# Mutating a Minibinder Against Maleylpyruvate Isomerase

The target, maleylpyruvate isomerase from Pseudonocardiaceae (possibly one domain of it): MTIENAPIEAVFDAHRRLGTVIAGLTDDQVGEPSVLPGWTRGHVLAHIANVTTAMARQAENEGTKVEPYPGGRPARDAAIEADSGRSADEHRAAIDTAVTRLAKAWDGVRDWNAPVTYRDGTLRDTAYAVWREVEIHTFDLDLAPVRWSPEFCDHVVEFLAQRVPDGVRLTLVATDDSREWTLGSGEAVEVRGELNDIARWLAGREPKGTLTGEPPVLNPWL

The starting design, an 85-residue minibinder: MTPEQEWQLRQLRQMHRVLRGFGDLKKFTPEQRAEYLKMLAEFEALKKEFEETGKAYKEAEAQFQKTLDFIKENTGYTYASLMGI

Co-folded model of the target and the binder:
């Protein structure tokens, strides 16, 4: 990453798109399964609100490392479950509240390179985390077609390059864009497809179109 | 297929990708790998039954969870780590 401002506008654009996707969401639809096995749309919406709040907490405490989720992962998982059954209006309101808090917290940031607990990184890394969370989980709601910008796909490839298995030199060739990447080292494997499908596959989500080649099994997210 | 069955098929494909993500783990003993492959084949059979009849989604979902529990118990790896959640 070059030294630059955090992807603030991209994150708020992503939240605006999420808002459009859930504007007509009904209470019955909240309880229906999402793309993520075992999670309803309500679980996904609760997670989006809660992770946005967790990253706002990182920015609010600039200069002091704090846990993103008080009580750690068990508390995070329990809150998602407890919050998943909200009404559609309650879910929209919770996300609006989280975004408002995030915007205020980010207005106060003095140093985007300030260290944080989240992944032992910087506040800038938490902004990229929110971008990934909102963009990917808007897709997981399975409510409307989602198209990720080329810039978001660049970030996905960069962030998830570590998923390439040991001993594989993976070439990714976008068929609807000029983008191409070569990741890792070892036995050559080529995967071709639309840019959004490549990024979805790297993120562990099903591509809408066909990927050609023999996509390798990917390592876990870090 | 109905819209719900189309959605269920997408879920089964995702579950299959998740389970296959564990298939090359070097952490399994030969006995554990044999058991994992048996569980995966059982899931694949239920997925195929769903593709042919539109039935057995809940059975496939249960087999998915059973297989995830086995993987977690024997390797420590979780579904969350493959999905970034």

The site consists mostly of target loops, including P33–W39, G204–E206 and the segment around P220, which offer nonpolar side chains and exposed backbone. The binder meets them mainly with helix 1, helix 4 and its C-terminal tail. Every structure and every effect on binding described here comes from computation rather than experiment. Each candidate is made from the best design so far, called the parent, and compared with it.

## Q11Y, Y79V and G84V

Binder Q11 and Y79 hydrogen-bond to the target backbone at S34 and P37, respectively, while G84 grazes target W221. With Q11Y, Y79V and G84V, predicted affinity worsens sharply. No reliable bound arrangement emerges. Valine cannot reproduce the tyrosine side chain's hydrogen bonding, but any of the three mutations could be responsible.

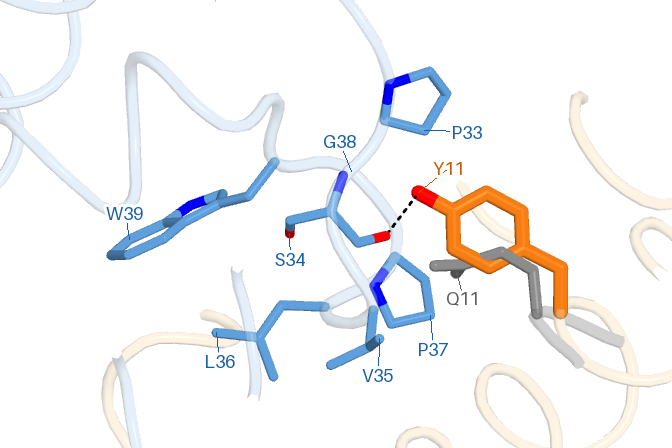
Q11Y is shown beside target P33–W39, with the old side chain gray, the new one orange and target residues blue. In every panel, a dashed line is a polar contact in that particular model; the description keeps to bonds found in a majority of the models.

## R10V, S81Y and G84M

Binder R10 forms a salt bridge with target D142, S81 shares a backbone hydrogen bond with target W221, and G84 lies nearby. In the R10V, S81Y, G84M mutant, modelled binding is greatly diminished. The binder's placement becomes uncertain, possibly because a charge pair disappears while two larger side chains crowd the C-terminal end.

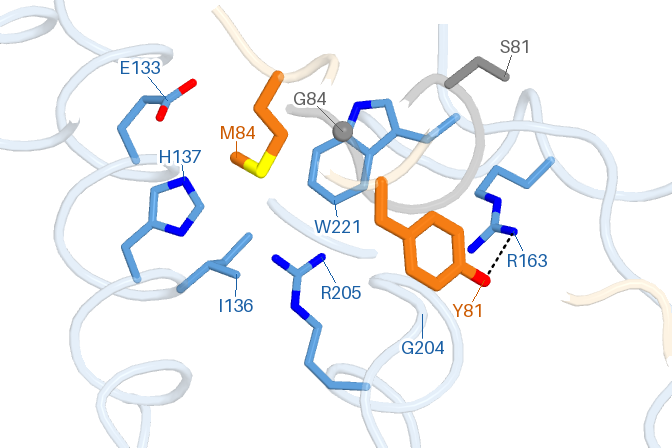
G84M and S81Y are shown with target residues including E133, H137 and W221.

## L82W and M83H

Binder L82 rests on target P220, and M83 lies against target L36 and R205. In the L82W, M83H variant, predicted recognition is far poorer. There is no dependable complex to inspect, though rigid rings may fit badly where flexible nonpolar chains sit in the parent.

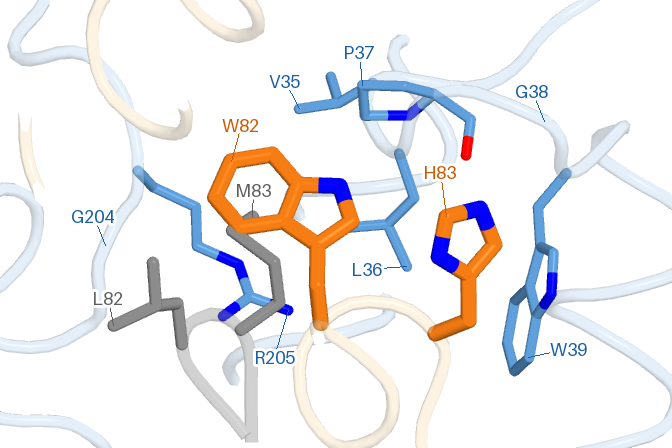
M83H and L82W are overlaid on the parent's pose near target L36, P37 and R205.

## Q11K, M83L and I85W

Alongside the contacts of binder Q11 and M83, the terminal I85 nestles against target L36 and W39, its backbone bonding to R73 and R76. For Q11K, M83L and I85W together, expected affinity is severely compromised. The binder finds no convincing position. Tryptophan may be too large for the isoleucine's space, although its effect is not isolated.

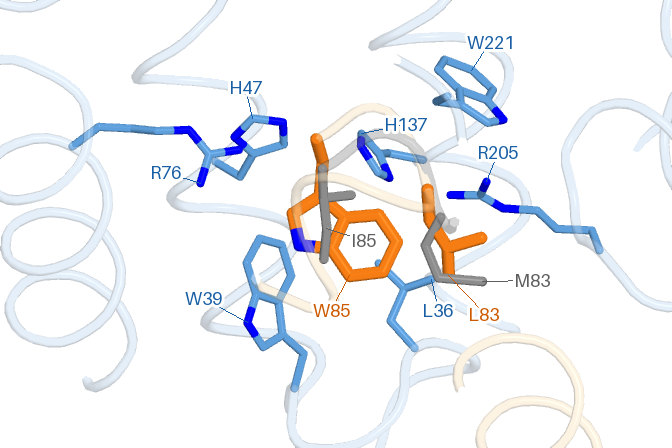
I85W and M83L are shown among target L36, W39, H47, R76 and R205.

## W7R and D24L

At opposite ends of helix 1, binder W7 covers target P33 and bonds to its backbone, while D24 only brushes target V217. With W7R and D24L, predicted affinity improves, and this candidate becomes the parent.

R7 still touches P33, without the hydrogen bond, and L24 lies across target V217, L218 and N219. Binder R13 gains a salt bridge to target E206, R17 bonds to the G204 backbone, and R20 meets V217, although helix 4 loses its hydrogen bonds to W221. Leucine plausibly suits the largely nonpolar patch better than a carboxylate, which is costly to remove from water, but W7R may also contribute.

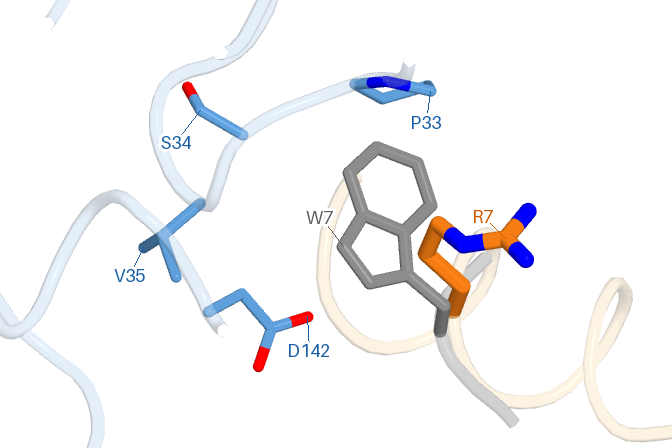
W7R is shown with target P33, S34, V35 and D142.

## Q11M, Y79R and L82I

In this parent, binder Q11 bonds to target S34, Y79 skims L36 and P37, and L82 rests on P220. In the Q11M, Y79R, L82I mutant, computed binding is diminished. M11 lies along target V35–P37 and R79 reaches W39, but I82 leaves P220 and binder Q14 loses its bond to G204. The added packing apparently fails to repay the lost contacts, including the S34 hydrogen bond.

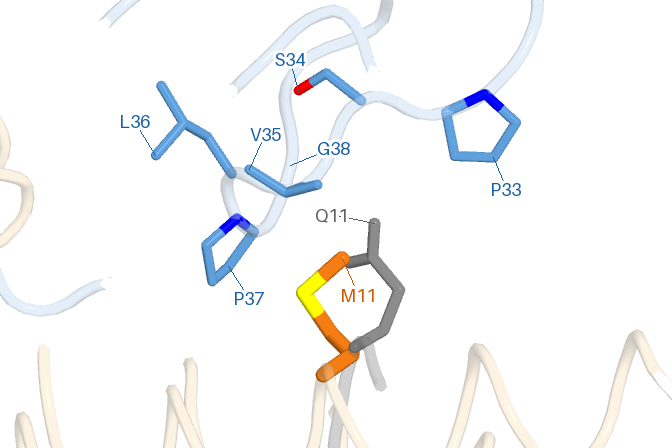
Q11M is shown beside target P33–G38.

## R10K, L24W, G84T and I85S

Binder R10 pairs with target D142, L24 covers V217–N219, G84 grazes E133 and W221, and I85 contacts L36, W39 and H47. In the R10K, L24W, G84T, I85S variant, modelled recognition is far poorer.

The binder shifts. K10 keeps the salt bridge, T84 settles against target W39, H47 and H137, and S85 bonds to R76 and E133. However, W24 has no lasting contact, and binder R20 and L25 also disengage. The new tail contacts seem unable to offset the release of target V217–P220.

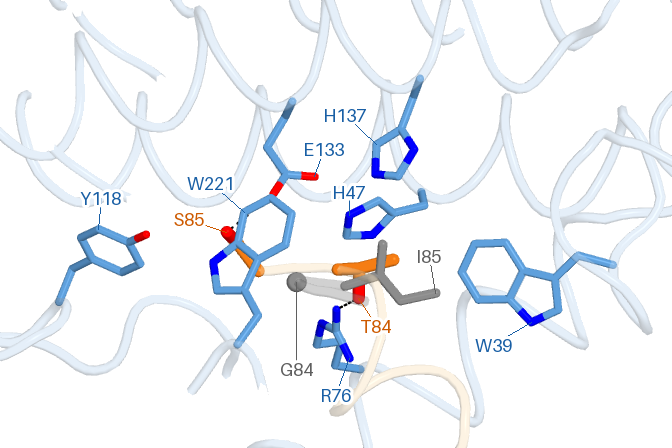
I85S and G84T are shown among target W39, H47, R76, E133 and H137.

## R13M and L24I

Binder R13 pairs with target E206, and L24 lies on V217–N219. For R13M with L24I, predicted affinity is severely compromised. No trustworthy complex results. Losing the salt bridge is a plausible cause, but isoleucine branches closer to the backbone than leucine and may also fit less well.

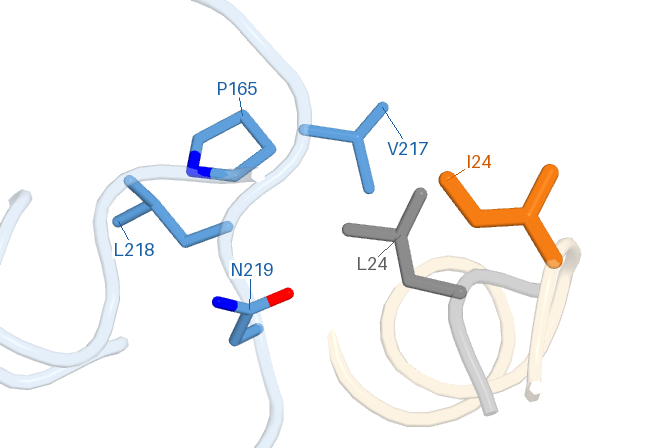
L24I is overlaid on the parent's pose beside target P165 and V217–N219.

## R13G and Q14V

Next to binder R13 and its salt bridge, Q14 touches target P37 and bonds to the G204 backbone. With R13G and Q14V, computed affinity worsens sharply. V14 retains the P37 contact, but both polar links vanish, and binder R20 and L24 lose contacts along target V217–N219. Glycine and valine both favor helices less than the residues they replace, which may explain the loosening farther along.

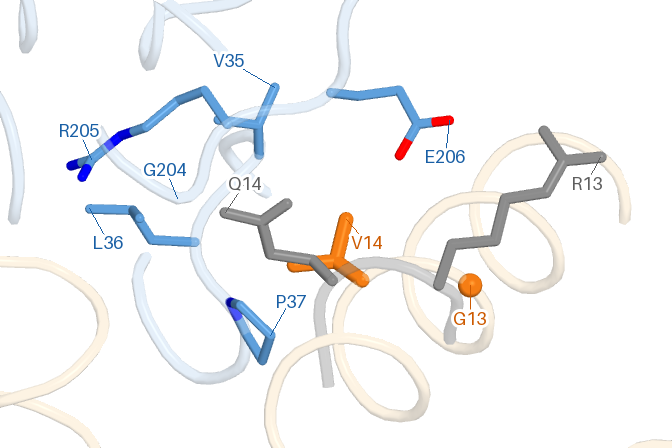
Q14V and R13G are shown with target V35–P37 and G204–E206.

## R13G, L24E and I85Y

Binder R13, L24 and I85 engage three separate target patches, around E206, V217 and W39. In the R13G, L24E, I85Y mutant, predicted binding is greatly diminished. The binder cannot be placed reliably. A lost salt bridge, a charge facing nonpolar surface and a bulkier terminus could each contribute.

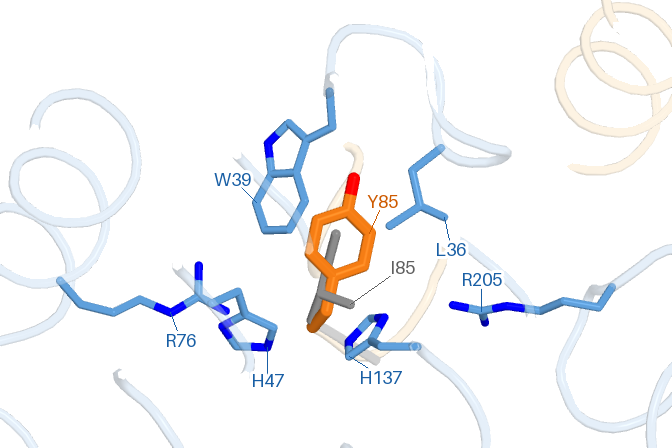
I85Y is shown among target L36, W39, H47, R76 and H137.

## R7W, Q14M and G21S

Binder R7 touches target P33, Q14 spans P37 and G204, and G21 scarcely reaches V217, L218 and P220. In the R7W, Q14M, G21S variant, predicted recognition is better, and all three mutations pass into the new parent.

W7 stays on P33, and M14 lies against P37 and G204. S21 hydrogen-bonds to target R163 and the backbone of L218 and N219, while binder F22 gains P220. The R10 salt bridge and the L24 contact with N219 are lost. A small hydroxyl group appears well suited to the polar groups around position 21, though the gain belongs to the combination.

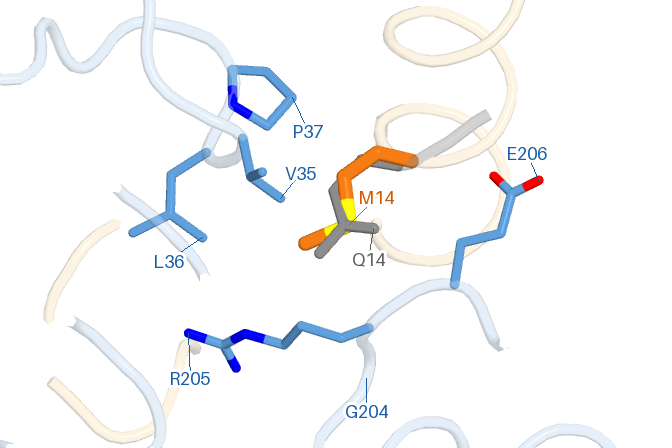
Q14M is shown with target V35–P37 and G204–E206.

## M14Q, F22W and Y77W

Binder M14 contacts target P37 and G204, F22 contacts P220, and Y77 contacts L222. For M14Q, F22W and Y77W together, expected affinity is essentially unaltered, and the parent is retained.

The binder repositions, placing Q14 on target S34, V35 and P37 and W77 on V217, N219 and P220, while W22 makes little contact. Binder W7 gains a bond to the G31 backbone, but Q11 and R13 lose their polar links, and R10 approaches the like-charged target R41. Gains and losses seem to cancel.

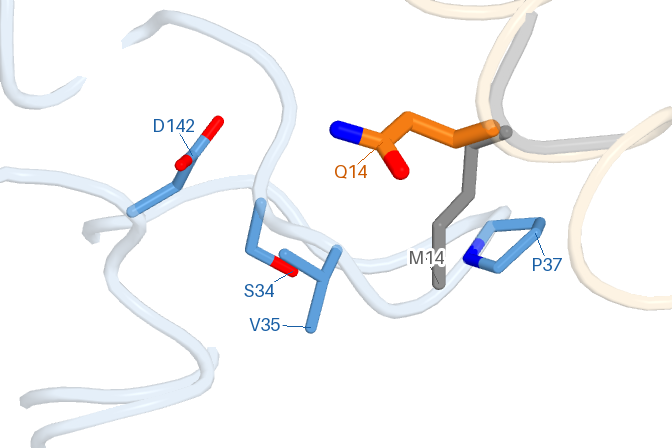
M14Q is shown near target S34, V35, P37 and D142, with the parent overlaid on the new pose.

## M14L, F64Y and S81A

Binder M14 and F64 both touch target P37, with M14 also reaching G204, while S81 makes only glancing contacts. With M14L, F64Y and S81A, modelled affinity worsens. A81 meets target W221, but L14 no longer reaches G204, Y64 only grazes P37, and binder Y79 and S21 lose bonds to P37 and N219, respectively. A disturbed fit around P37 may account for the decline.

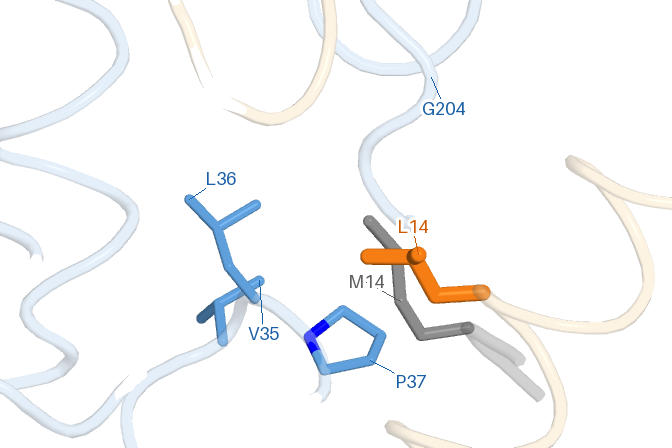
M14L is shown with target V35–P37 and G204.

## W7I and M15F

Binder W7 and M15 lie on target P33 and P37, respectively. In the W7I, M15F mutant, computed binding is greatly diminished. Both proline contacts persist, so the local contacts do not explain the result. Farther away, binder R10 regains its salt bridge, but S21 loses its hydrogen bonds, suggesting that changes early in helix 1 can unsettle its other end.

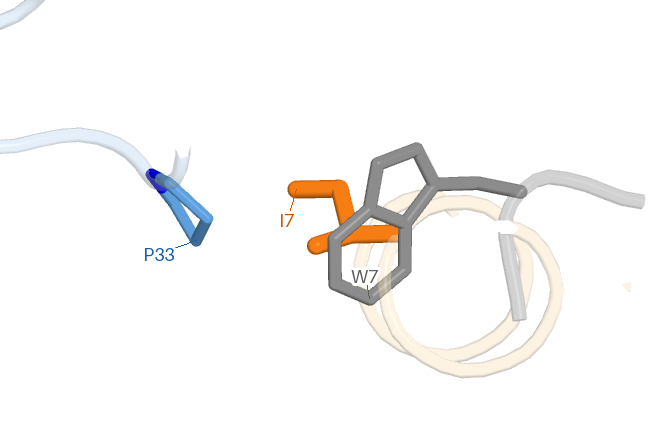
W7I is shown beside target P33.

## Q11R, K26R, Y77H and Y79R

Binder Q11 and Y79 bond to the target backbone, K26 pairs with target D166, and Y77 touches L222. In the Q11R, K26R, Y77H, Y79R variant, predicted recognition is far poorer. With no credible complex, the cause is uncertain, though long, charged arginines may be poor substitutes for the neutral hydrogen-bonding groups.

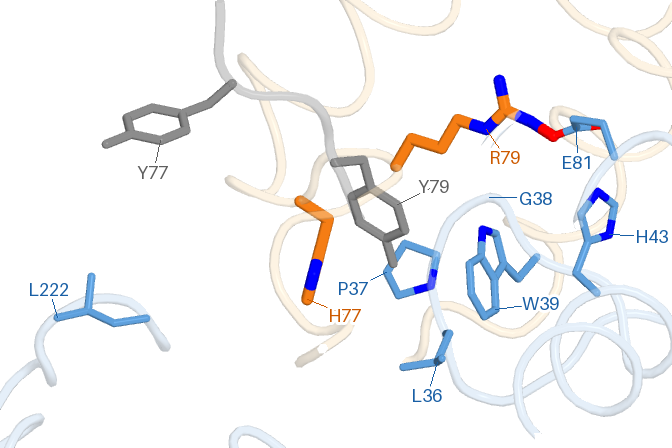
Y79R and Y77H are shown with target residues including P37, W39 and L222.

## R13F, R17K and I85Q

Binder R13 pairs with target E206, R17 lies along G204 and E206, and I85 sits against W39, H47 and H137. For R13F, R17K and I85Q together, expected affinity is severely compromised. The bound arrangement is unresolved. Phenylalanine cannot form the salt bridge, and polar glutamine may suit the ring-lined patch less well than isoleucine.

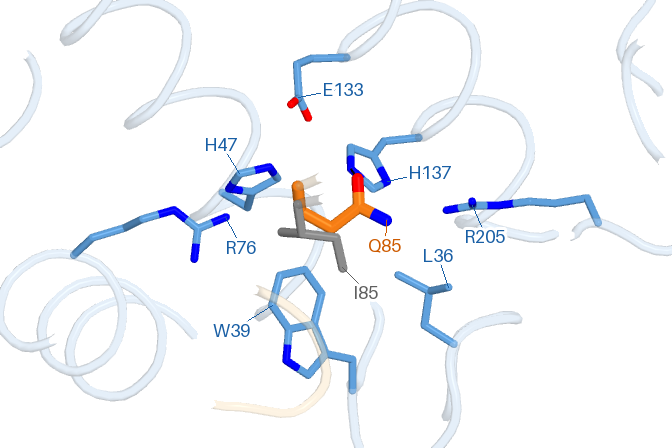
I85Q is shown among target L36, W39, H47, R76 and H137.

## F22A, G23S, L25I and K72E

Binder F22 and L25 touch target P220, whereas G23 and K72 have no stable target contact. With F22A, G23S, L25I and K72E, predicted affinity improves, and this candidate becomes the parent.

Of the new residues, only I25 even grazes the target. Binder L24 regains target N219, while S21 loses its bond there and F64 leaves P37. These contacts do not explain the gain. An indirect effect, such as steadying helix 1 by replacing a glycine, is possible.

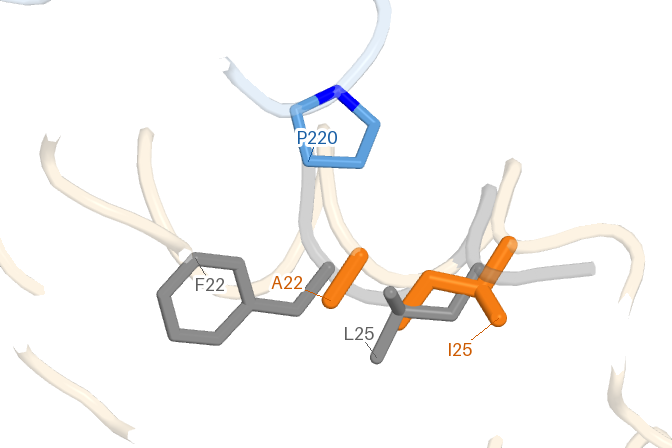
L25I and F22A are shown beside target P220.

## The resulting design

This last parent is the best design overall, with predicted binding far better than at the start. It carries Q14M, G21S, F22A, G23S, D24L, L25I and K72E, position 7 having returned to tryptophan.

Its sequence is: MTPEQEWQLRQLRMMHRVLRSASLIKKFTPEQRAEYLKMLAEFEALKKEFEETGKAYKEAEAQFQKTLDFIEENTGYTYASLMGI

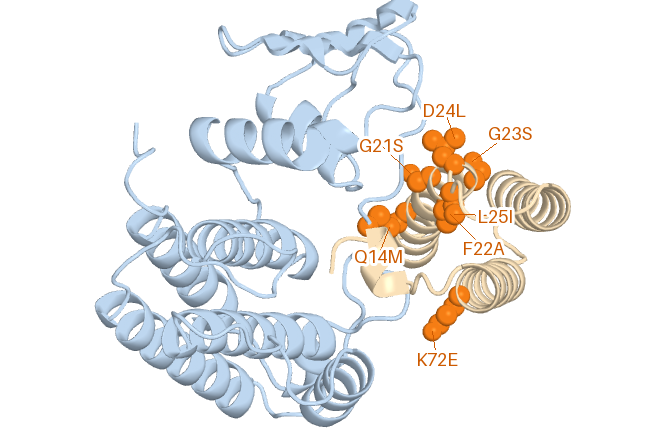
The whole complex is shown with the target pale blue, the binder pale orange and side chains that differ from the start as orange spheres.

## What the target wants

The predictions favor a binder whose helix 1 spans the target's loops with a mix of nonpolar and polar contacts. Binder W7 covers target P33, M14 and M15 meet P37, and L24 lies on V217 and N219. Among these, a neutral Q11 bonds to the S34 backbone, and a small, polar S21 bonds to R163 and the L218 backbone. Positive side chains at binder positions 13 and 26 pair with target E206 and D166, while R17 and R20 add packing. The salt bridge to target D142 appears dispensable.

At the other end, the models favor binder Y79 bonding to the P37 backbone, Y77 and L82 against target L222 and P220, and backbone bonds from S81 and M83 to target L222 and R205. Glycine at 84 leads into an aliphatic I85, seated against target L36, W39 and H47.

Every candidate that replaces binder Q11, R13, L24, Y79, L82, M83, G84 or I85 has poorer predicted binding, although each carries several mutations, so no single residue is proved essential. The predictions argue against bulky additions to the tail, a polar side chain at 85, a charge at 24, loss of the charge at 13, and changes that pull S21 away from R163 and L218.